# Shaping a minibinder for a UspA domain

The target was a UspA domain-containing protein from Alcaligenaceae.

Target sequence: MKRILIPVDGSQHAVHAVRAMLQARGYDPVERVELLTVQIPLQAGKIGRGLSQADIDAYHQEEGQAALREASALLTEAGVPFGQRVETGATAETIARVAAEIDADEIFMGTRGLGSASALFMGSVATKVLHLTALPVTLVK

Starting binder sequence: QPVPPGYRILLLRVIGENGRSHAFRALVPTWKAVKERAAKLSPEERRRLRAEYQRQLDRIVAEALARAAQ

The two are predicted to dock like this:
């Protein structure tokens, strides 16, 4: 049985990657999925002294939960055990770190990231992840 | 089989729009090797090297996606 990390950013490309994983797993049981969203840190120094660290943390949690919502619903409907994780930091590095932390067997990612014609060129995140991990990576078009 | 110094095996699977899965293995430079080469270059030369490397990876992935679409 496999443990799969799926980074999601709230886009339909991320949802498509979850659907493709579910369709490809008809004969190979999935033990657990970890859904991960990585939020880019809000720059508190540029905003001034009006925001506490607690305000910043709440913002990232709210944005992260929104990014996870549709993918989580798909896994729930499919009866697949899963966890959710909201992280803040450098996206590709965080993906590689979390994959190691959860002892993932592989990573599923969409090839169409945050941008129009990006499906023909791997986004910088996917390219960096391919460099940072020795795990099998599945790219979903 | 031995992997040349400064290289590693990229383990890649691609699921195309038709749902078909194809597994690929490719020999690519390690990030360490890329950084060491870049460290000896001017900023302009570094940008060209990174662009060249990015294009190489994009071609590998594009080939994999094209085969998965068949």
């Amino acid at each position: 049985m496999k443990r799969i990390l799926i980074p999601v950013d709230g886009s339909q490309h991320a949802v498509h990657a979850v659907r493709a994983m579910l369709q490809a797993r008809g004969y190979d049981p999935v033990e657990r999925v970890e859904l991960l969203t990585v939020q880019i840190p809000l720059q508190a120094g540029k905003i001034g002294r009006g925001l506490s660290q607690a305000d910043i943390d709440a913002y990232h949690q709210e944005e992260g939960q929104a990014a996870l919502r549709e993918a989580s619903a798909l896994l729930t409907e499919a009866g697949v055990p899963f966890g959710q994780r909201v992280e803040t930091g450098a996206t590709a590095e965080t993906i590689a770190r979390v994959a190691a932390e959860i002892d993932a067997d592989e990573i599923f990612m969409g090839t169409r990231g945050l941008g129009s014609a990006s499906a023909l060129f791997m986004g910088s995140v996917a390219t960096k992840v391919l460099h940072l991990t020795a795990l099998p990576v599945t790219l979903v078009k | 089989q031995p992997v040349p110094p400064g290289y590693r095996i990229l383990l890649l699977r691609v699921i195309g729009e038709n749902g078909r899965s194809h597994a690929f293995r490719a020999l690519v430079p390690t990030w360490k090797a890329v950084k060491e080469r870049a460290a000896k270059l001017s900023p302009e030369e570094r940008r060209r090297l990174r662009a060249e490397y990015q294009r190489q990876l994009d071609r590998i992935v594009a080939e994999a996606l094209a085969r998965a679409a068949q």

Every structure here was computed, and every outcome came from comparing predicted interfaces rather than from measurement.

## The binder's strands, loops and second helix

Trial 1 made two charge reversals, R8→D + E17→R. R8, on the binder's first strand, had hydrogen-bonded to the backbone of target L130. E17, in a loop, had formed a salt bridge with target R112 and rested against K141. Should the pair be adopted, the prediction ran, the target would be held far more weakly. No reliable pose emerged, but aspartate cannot donate arginine's hydrogen bond, and an arginine at 17 would face positive charges, so either could have hurt.

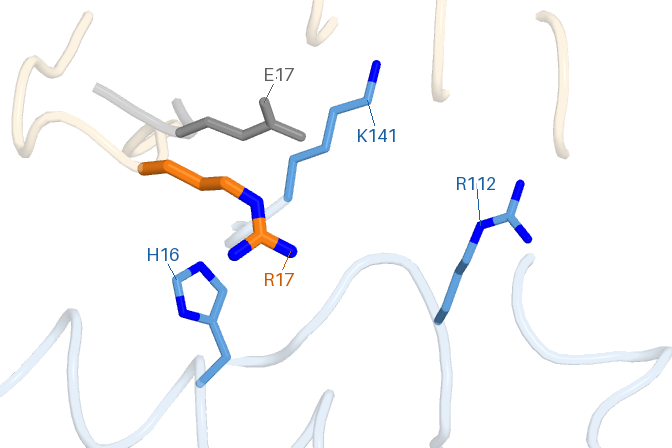
Binder mutation E17→R near target H16, R112 and K141, with the old side chain in gray, the new one in orange and target residues in blue. These views use one predicted model apiece and draw its polar contacts as dashes; a bond that most other predictions lack is treated as absent in the text.

Trial 2 enlarged two leucines with L10→W + L57→W. Loop residue L10 had leaned on target L130, and L57, in the second helix, on target H131. With both tryptophans installed, the design was predicted to be an inferior binder. Its placement was too uncertain to read contacts from, though one or both rings may have been too bulky for a space that suited leucine.

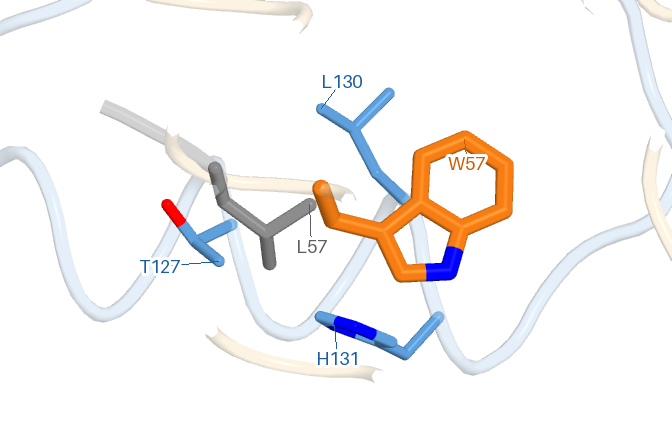
Binder mutation L57→W beside target T127, L130 and H131.

Trial 3 tested I15→Y on the binder's second strand. The isoleucine had nestled against target T138 and V140 while its backbone hydrogen-bonded to those of L139 and K141. For this variant, the predicted strength of binding shrank. There was no dependable pose, but a long ring with a polar tip plausibly fitted this surface less well than a compact, branched side chain.

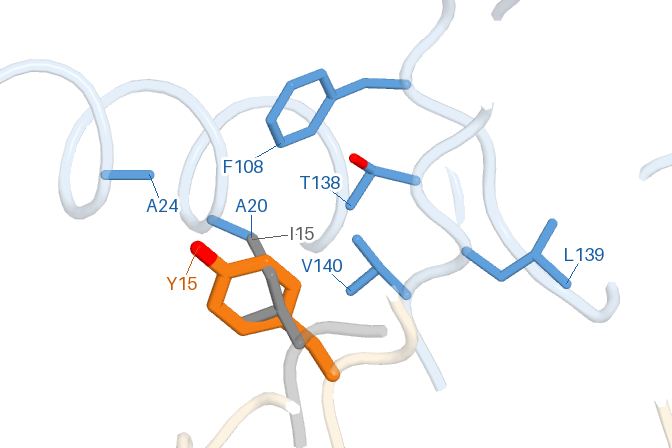
Binder mutation I15→Y among target A20, A24, F108, T138, L139 and V140.

Trial 4 combined G16→P + D58→E. G16, on the second strand, had only grazed target K141, and D58, on the second helix, had just reached target M122. The binder bearing both was predicted to perform like the starting design, which stayed the best design so far. Proline remained at the fringe of K141, while the longer glutamate lay against target F121, a new contact that came with no evident net benefit.

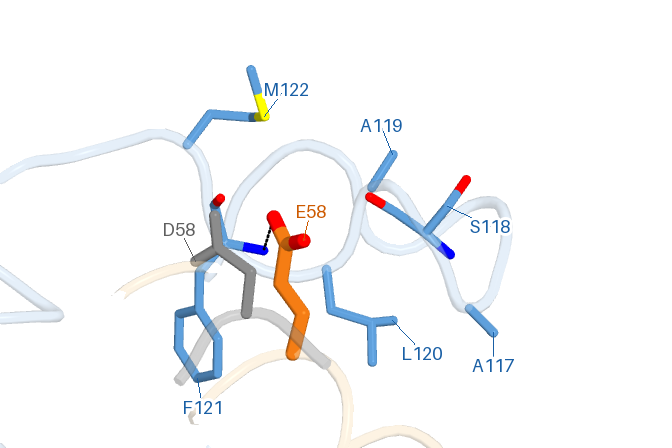
Binder mutation D58→E alongside the target stretch from A117 to M122.

Trial 5 tried I15→A, trimming the side chain that had covered target T138 and V140. The computed outcome was a loss of binding, with no trustworthy pose. Since tyrosine had also fared worse, this position seemed to need isoleucine's particular size and shape. Branching close to the backbone suits a strand, and neither replacement has it.

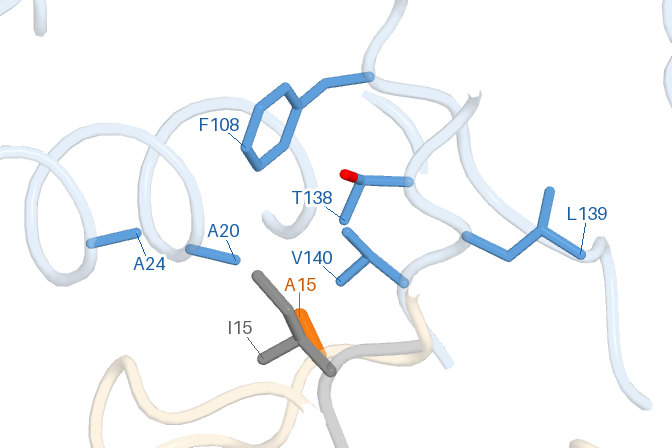
Binder mutation I15→A among target A20, A24, F108, T138, L139 and V140.

## The binder's two helices

Trial 6 introduced W31→K in the first helix, where the tryptophan had pressed against target H131. Should lysine be adopted, the target was expected to be held more tightly, and this became the best design so far. K31 merely brushed target L132, while binder D58 gained a hydrogen bond to target T127. Removing the large ring may have let the helices settle differently, although lysine's own contacts did not explain the gain.

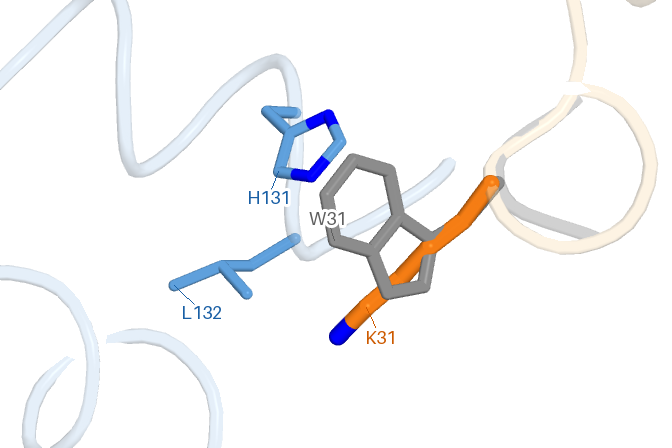
Binder mutation W31→K near target H131 and L132, with the old binder laid onto the new pose.

Trial 7 altered the second helix with D58→E + L65→F. D58 had been hydrogen-bonded to target T127, and L65 had rested on target K141. With these installed, the design proved a far superior binder in the prediction, and both mutations were carried forward.

E58 hardly reached T127, but F65 spread across target T111, L139 and K141. Binder V34 also picked up target H131 and binder V61 met target L139, while binder V14 left K141. A flat, nonpolar ring can cover both a leucine and the hydrocarbon stem of a lysine, which makes F65 a plausible source of the gain, though it was not tested alone.

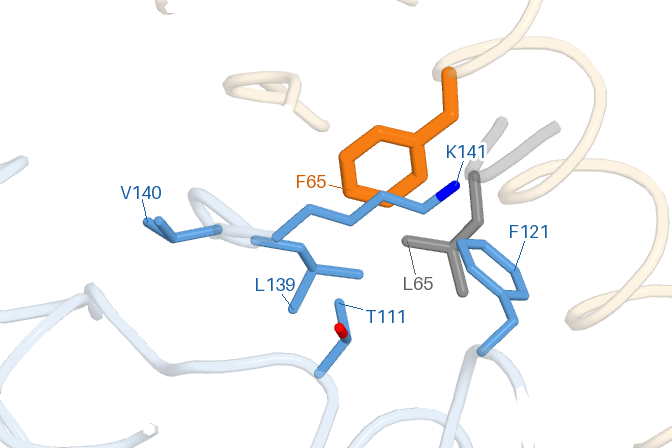
Binder mutation L65→F with target T111, F121, L139, V140 and K141.

Trial 8 made the small change V34→I in the first helix, where valine had sat against target H131. For this variant, the modelled strength of binding persisted, and valine was kept. Isoleucine met the same histidine, so its extra carbon apparently found nothing more to cover.

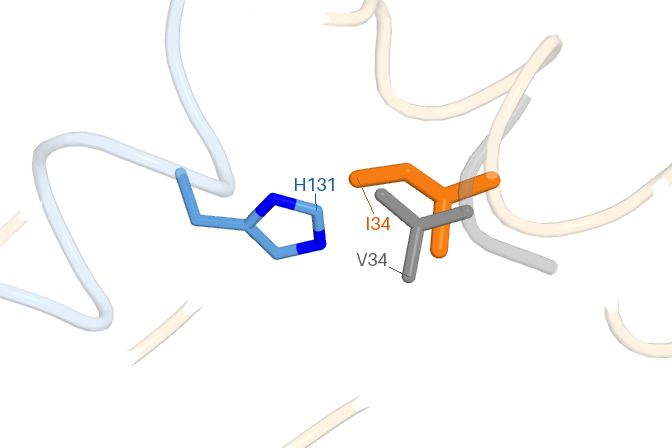
Binder mutation V34→I next to target H131.

## Along the strand pairing and its flanking helices

Trial 9 brought together L11→D + G16→D + E17→P. Loop residue L11 had lain on target P136 and shared a backbone hydrogen bond with V137. G16 had skimmed target K141, and E17 had leaned on it. The binder bearing all three was predicted to perform like the best design so far, and they were not kept.

D11 preserved both of leucine's contacts, suggesting that the backbone mattered more than the side chain there. D16 and P17 had no stable partners, and binder I15 lost its backbone bond to target K141. Those losses may have been offset by a new backbone bond from binder G19 to target R25, and by binder F65 reaching target V140.

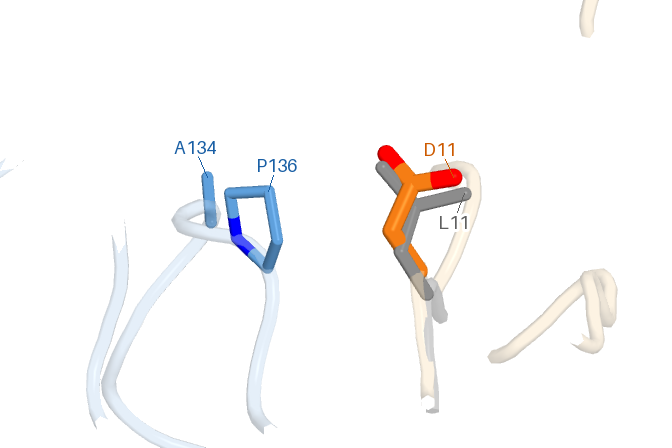
Binder mutation L11→D beside target A134 and P136.

Trial 10 applied I15→S + E17→Y + A62→M. I15 had covered target T138 and V140 and paired with the backbone of L139 and K141. E17 had touched K141 too, while A62, in the second helix, had no lasting contact. The predicted outcome was a large loss of binding.

S15 retained only V140 and the bond to L139, and Y17 found no steady partner. M62 reached target F121 and binder Q54 met target T127, but binder V34 lost target H131. A small, polar serine failing to replace isoleucine would fit the earlier results at 15, although the other mutations may have contributed.

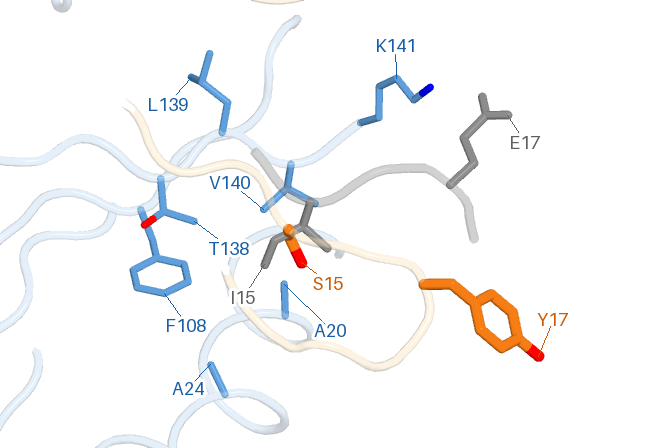
Binder mutations I15→S + E17→Y with target A20, A24, F108 and T138 through K141.

Trial 11 reworked the second helix with L57→R + E58→D + F65→W. L57 had sat against target T127 and H131, E58 had grazed T127, and F65 had spanned target T111, L139 and K141. Should this set be adopted, the target was predicted to be held far more weakly.

R57 kept only T127, and W65 kept T111 and K141 but gave up L139. Binder V34 and V61 also came away from target H131 and L139, respectively. New polar links appeared: D58 hydrogen-bonded to T127, W65 made a backbone hydrogen bond with K141, and binder R13 formed a salt bridge with target E106. These apparently could not repay the lost packing, perhaps because exposed polar groups are already well served by water.

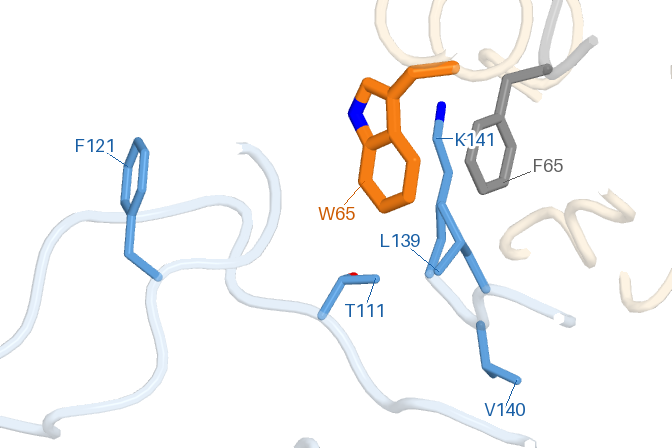
Binder mutation F65→W with target T111, F121, L139, V140 and K141.

Trial 12 touched a loop and both helices with L10→Q + K31→F + F65→L. L10 had rested on target L130, K31 had lightly brushed target H131 and L132, and F65 had covered target T111, L139 and K141. With these installed, the design was computed to be a far inferior binder.

Q10 held on to L130 and added a hydrogen bond to the backbone of target L135, while F31 settled on L132. Binder L12, R13 and P29 gained contacts too. L65, however, reached only K141. That shrunken footprint was a likely cause, though the effects of the three mutations could not be separated.

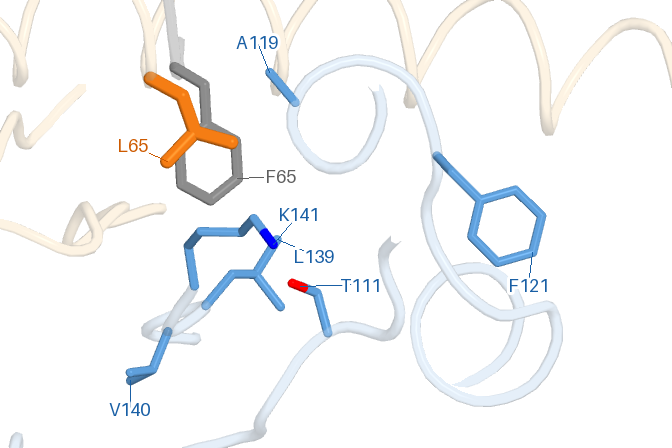
Binder mutation F65→L with target T111, A119, F121, L139, V140 and K141.

Trial 13 shortened two leucines with L11→V + L57→V. L11 had contacted target P136 and the backbone of V137, and L57 had lain against target T127 and H131. For this variant, the expected strength of binding fell. V11 did what leucine had done, but V57 touched T127 and L130 and no longer H131, which binder V34 also lost. That hinted at position 57, where valine offers less reach and is less comfortable in a helix.

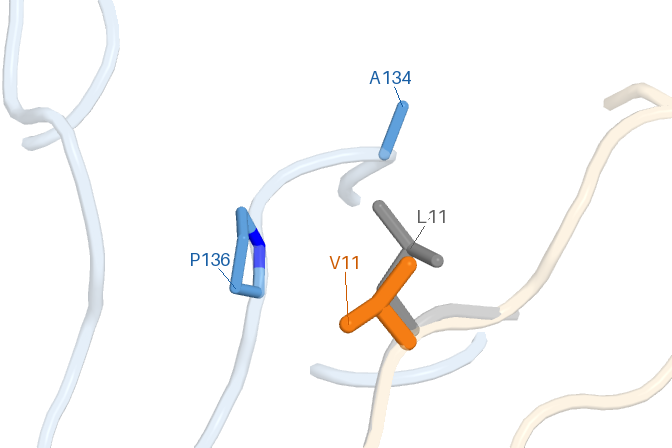
Binder mutation L11→V beside target A134 and P136.

## Loops and helix contacts around the interface

Trial 14 combined E17→P + F24→P + R50→Y. E17 had leaned on target K141, whereas F24, in a loop, and R50, in the second helix, had no consistent contact with the target. The binder bearing these mutations outperformed the best design so far in the prediction and took its place.

P17 still lay against K141, and neither P24 nor Y50 engaged the target steadily. The gains came elsewhere, with binder L12 meeting target L130 and binder Q54 and E58 settling onto target T127. Proline restricts backbone motion and may have steadied the loops, but the contacts did not reveal which mutation helped.

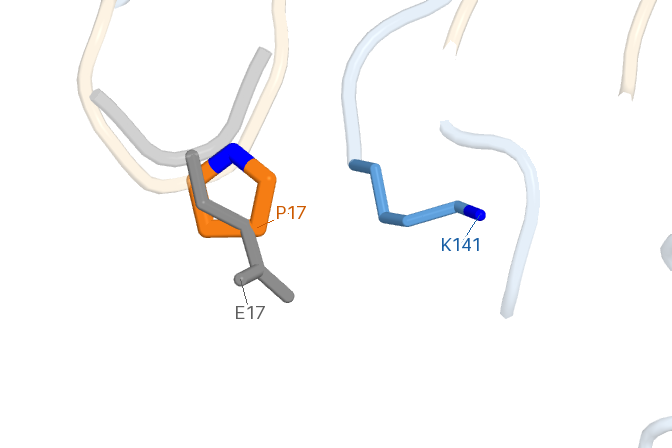
Binder mutation E17→P next to target K141.

Trial 15 tested L11→F, where leucine had sat on target P136 and bonded to the backbone of V137. The predicted outcome was no real change in binding, so leucine stayed. Phenylalanine made the same contacts, as aspartate and valine had, again suggesting that this position worked mainly through its backbone.

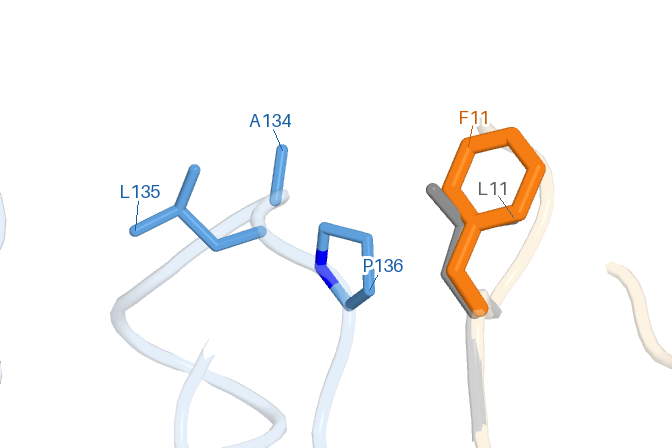
Binder mutation L11→F beside target A134, L135 and P136.

Trial 16 paired K31→F + F65→L, one in each helix. By then K31 rested on target L132, and F65 stretched over target T111, L139, V140 and K141. Should the pair be adopted, the target was expected to be held far more weakly. F31 touched both H131 and L132, but L65 lost L139 and V140. The smaller side chain probably left that hydrophobic patch poorly covered, and restoring a ring at 31 may also have undone the benefit of replacing tryptophan.

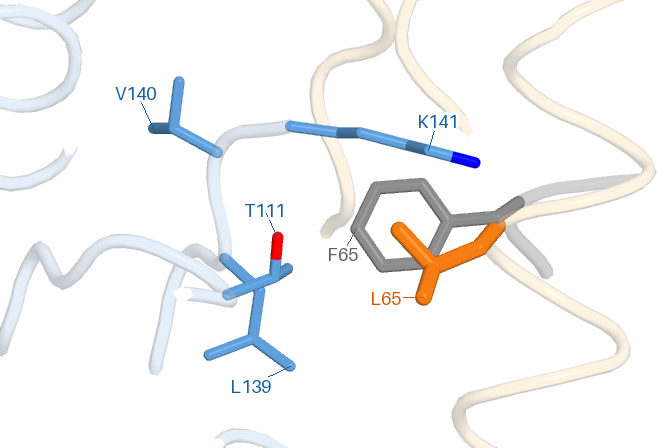
Binder mutation F65→L with target T111, L139, V140 and K141.

## The whole interface

The best design overall came from trial 14. It carried E17→P + F24→P + W31→K + R50→Y + D58→E + L65→F and was predicted to bind far better than the start, with a confidently modelled interface.

Final binder sequence: QPVPPGYRILLLRVIGPNGRSHAPRALVPTKKAVKERAAKLSPEERRRLYAEYQRQLERIVAEAFARAAQ

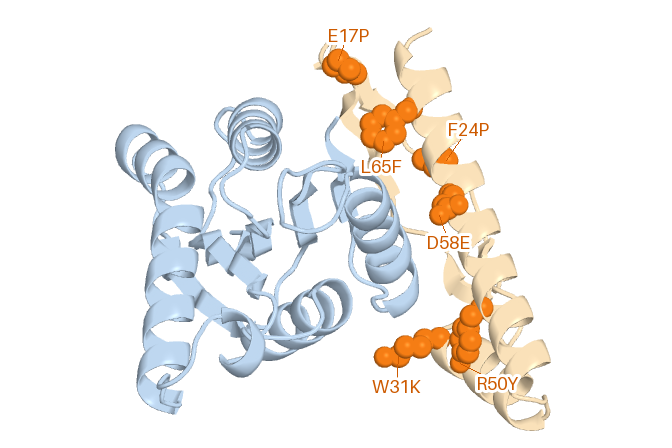
The whole final complex, with the target in pale blue, the binder in pale orange and side chains that differ from the start as orange spheres.

The predictions favor a binder that pairs its backbone with target V137, L139 and K141, here through binder positions 11, 13 and 15. Position 11 kept its contacts with quite different side chains. Position 15 did best with isoleucine over target T138 and V140, and designs with tyrosine, alanine or serine there all fared worse.

Beside that pairing, they favor well-fitted nonpolar side chains on the binder: phenylalanine at 65 over target T111 and L139 through K141, leucine at 57 against target T127, L130 and H131, and valine or isoleucine at 34 against H131. Lysine beat tryptophan at binder position 31. The best design also kept R8 and L10 on target L130 and had prolines in its loops, though the evidence for these, as for 57 and 65, came only from combined mutations.

The predictions argue against resizing the side chains at binder positions 15, 57 and 65, placing a bulky ring at 31, or reversing the charges at 8 and 17 together. They also disfavor trading close packing on target L139 and H131 for extra hydrogen bonds or salt bridges.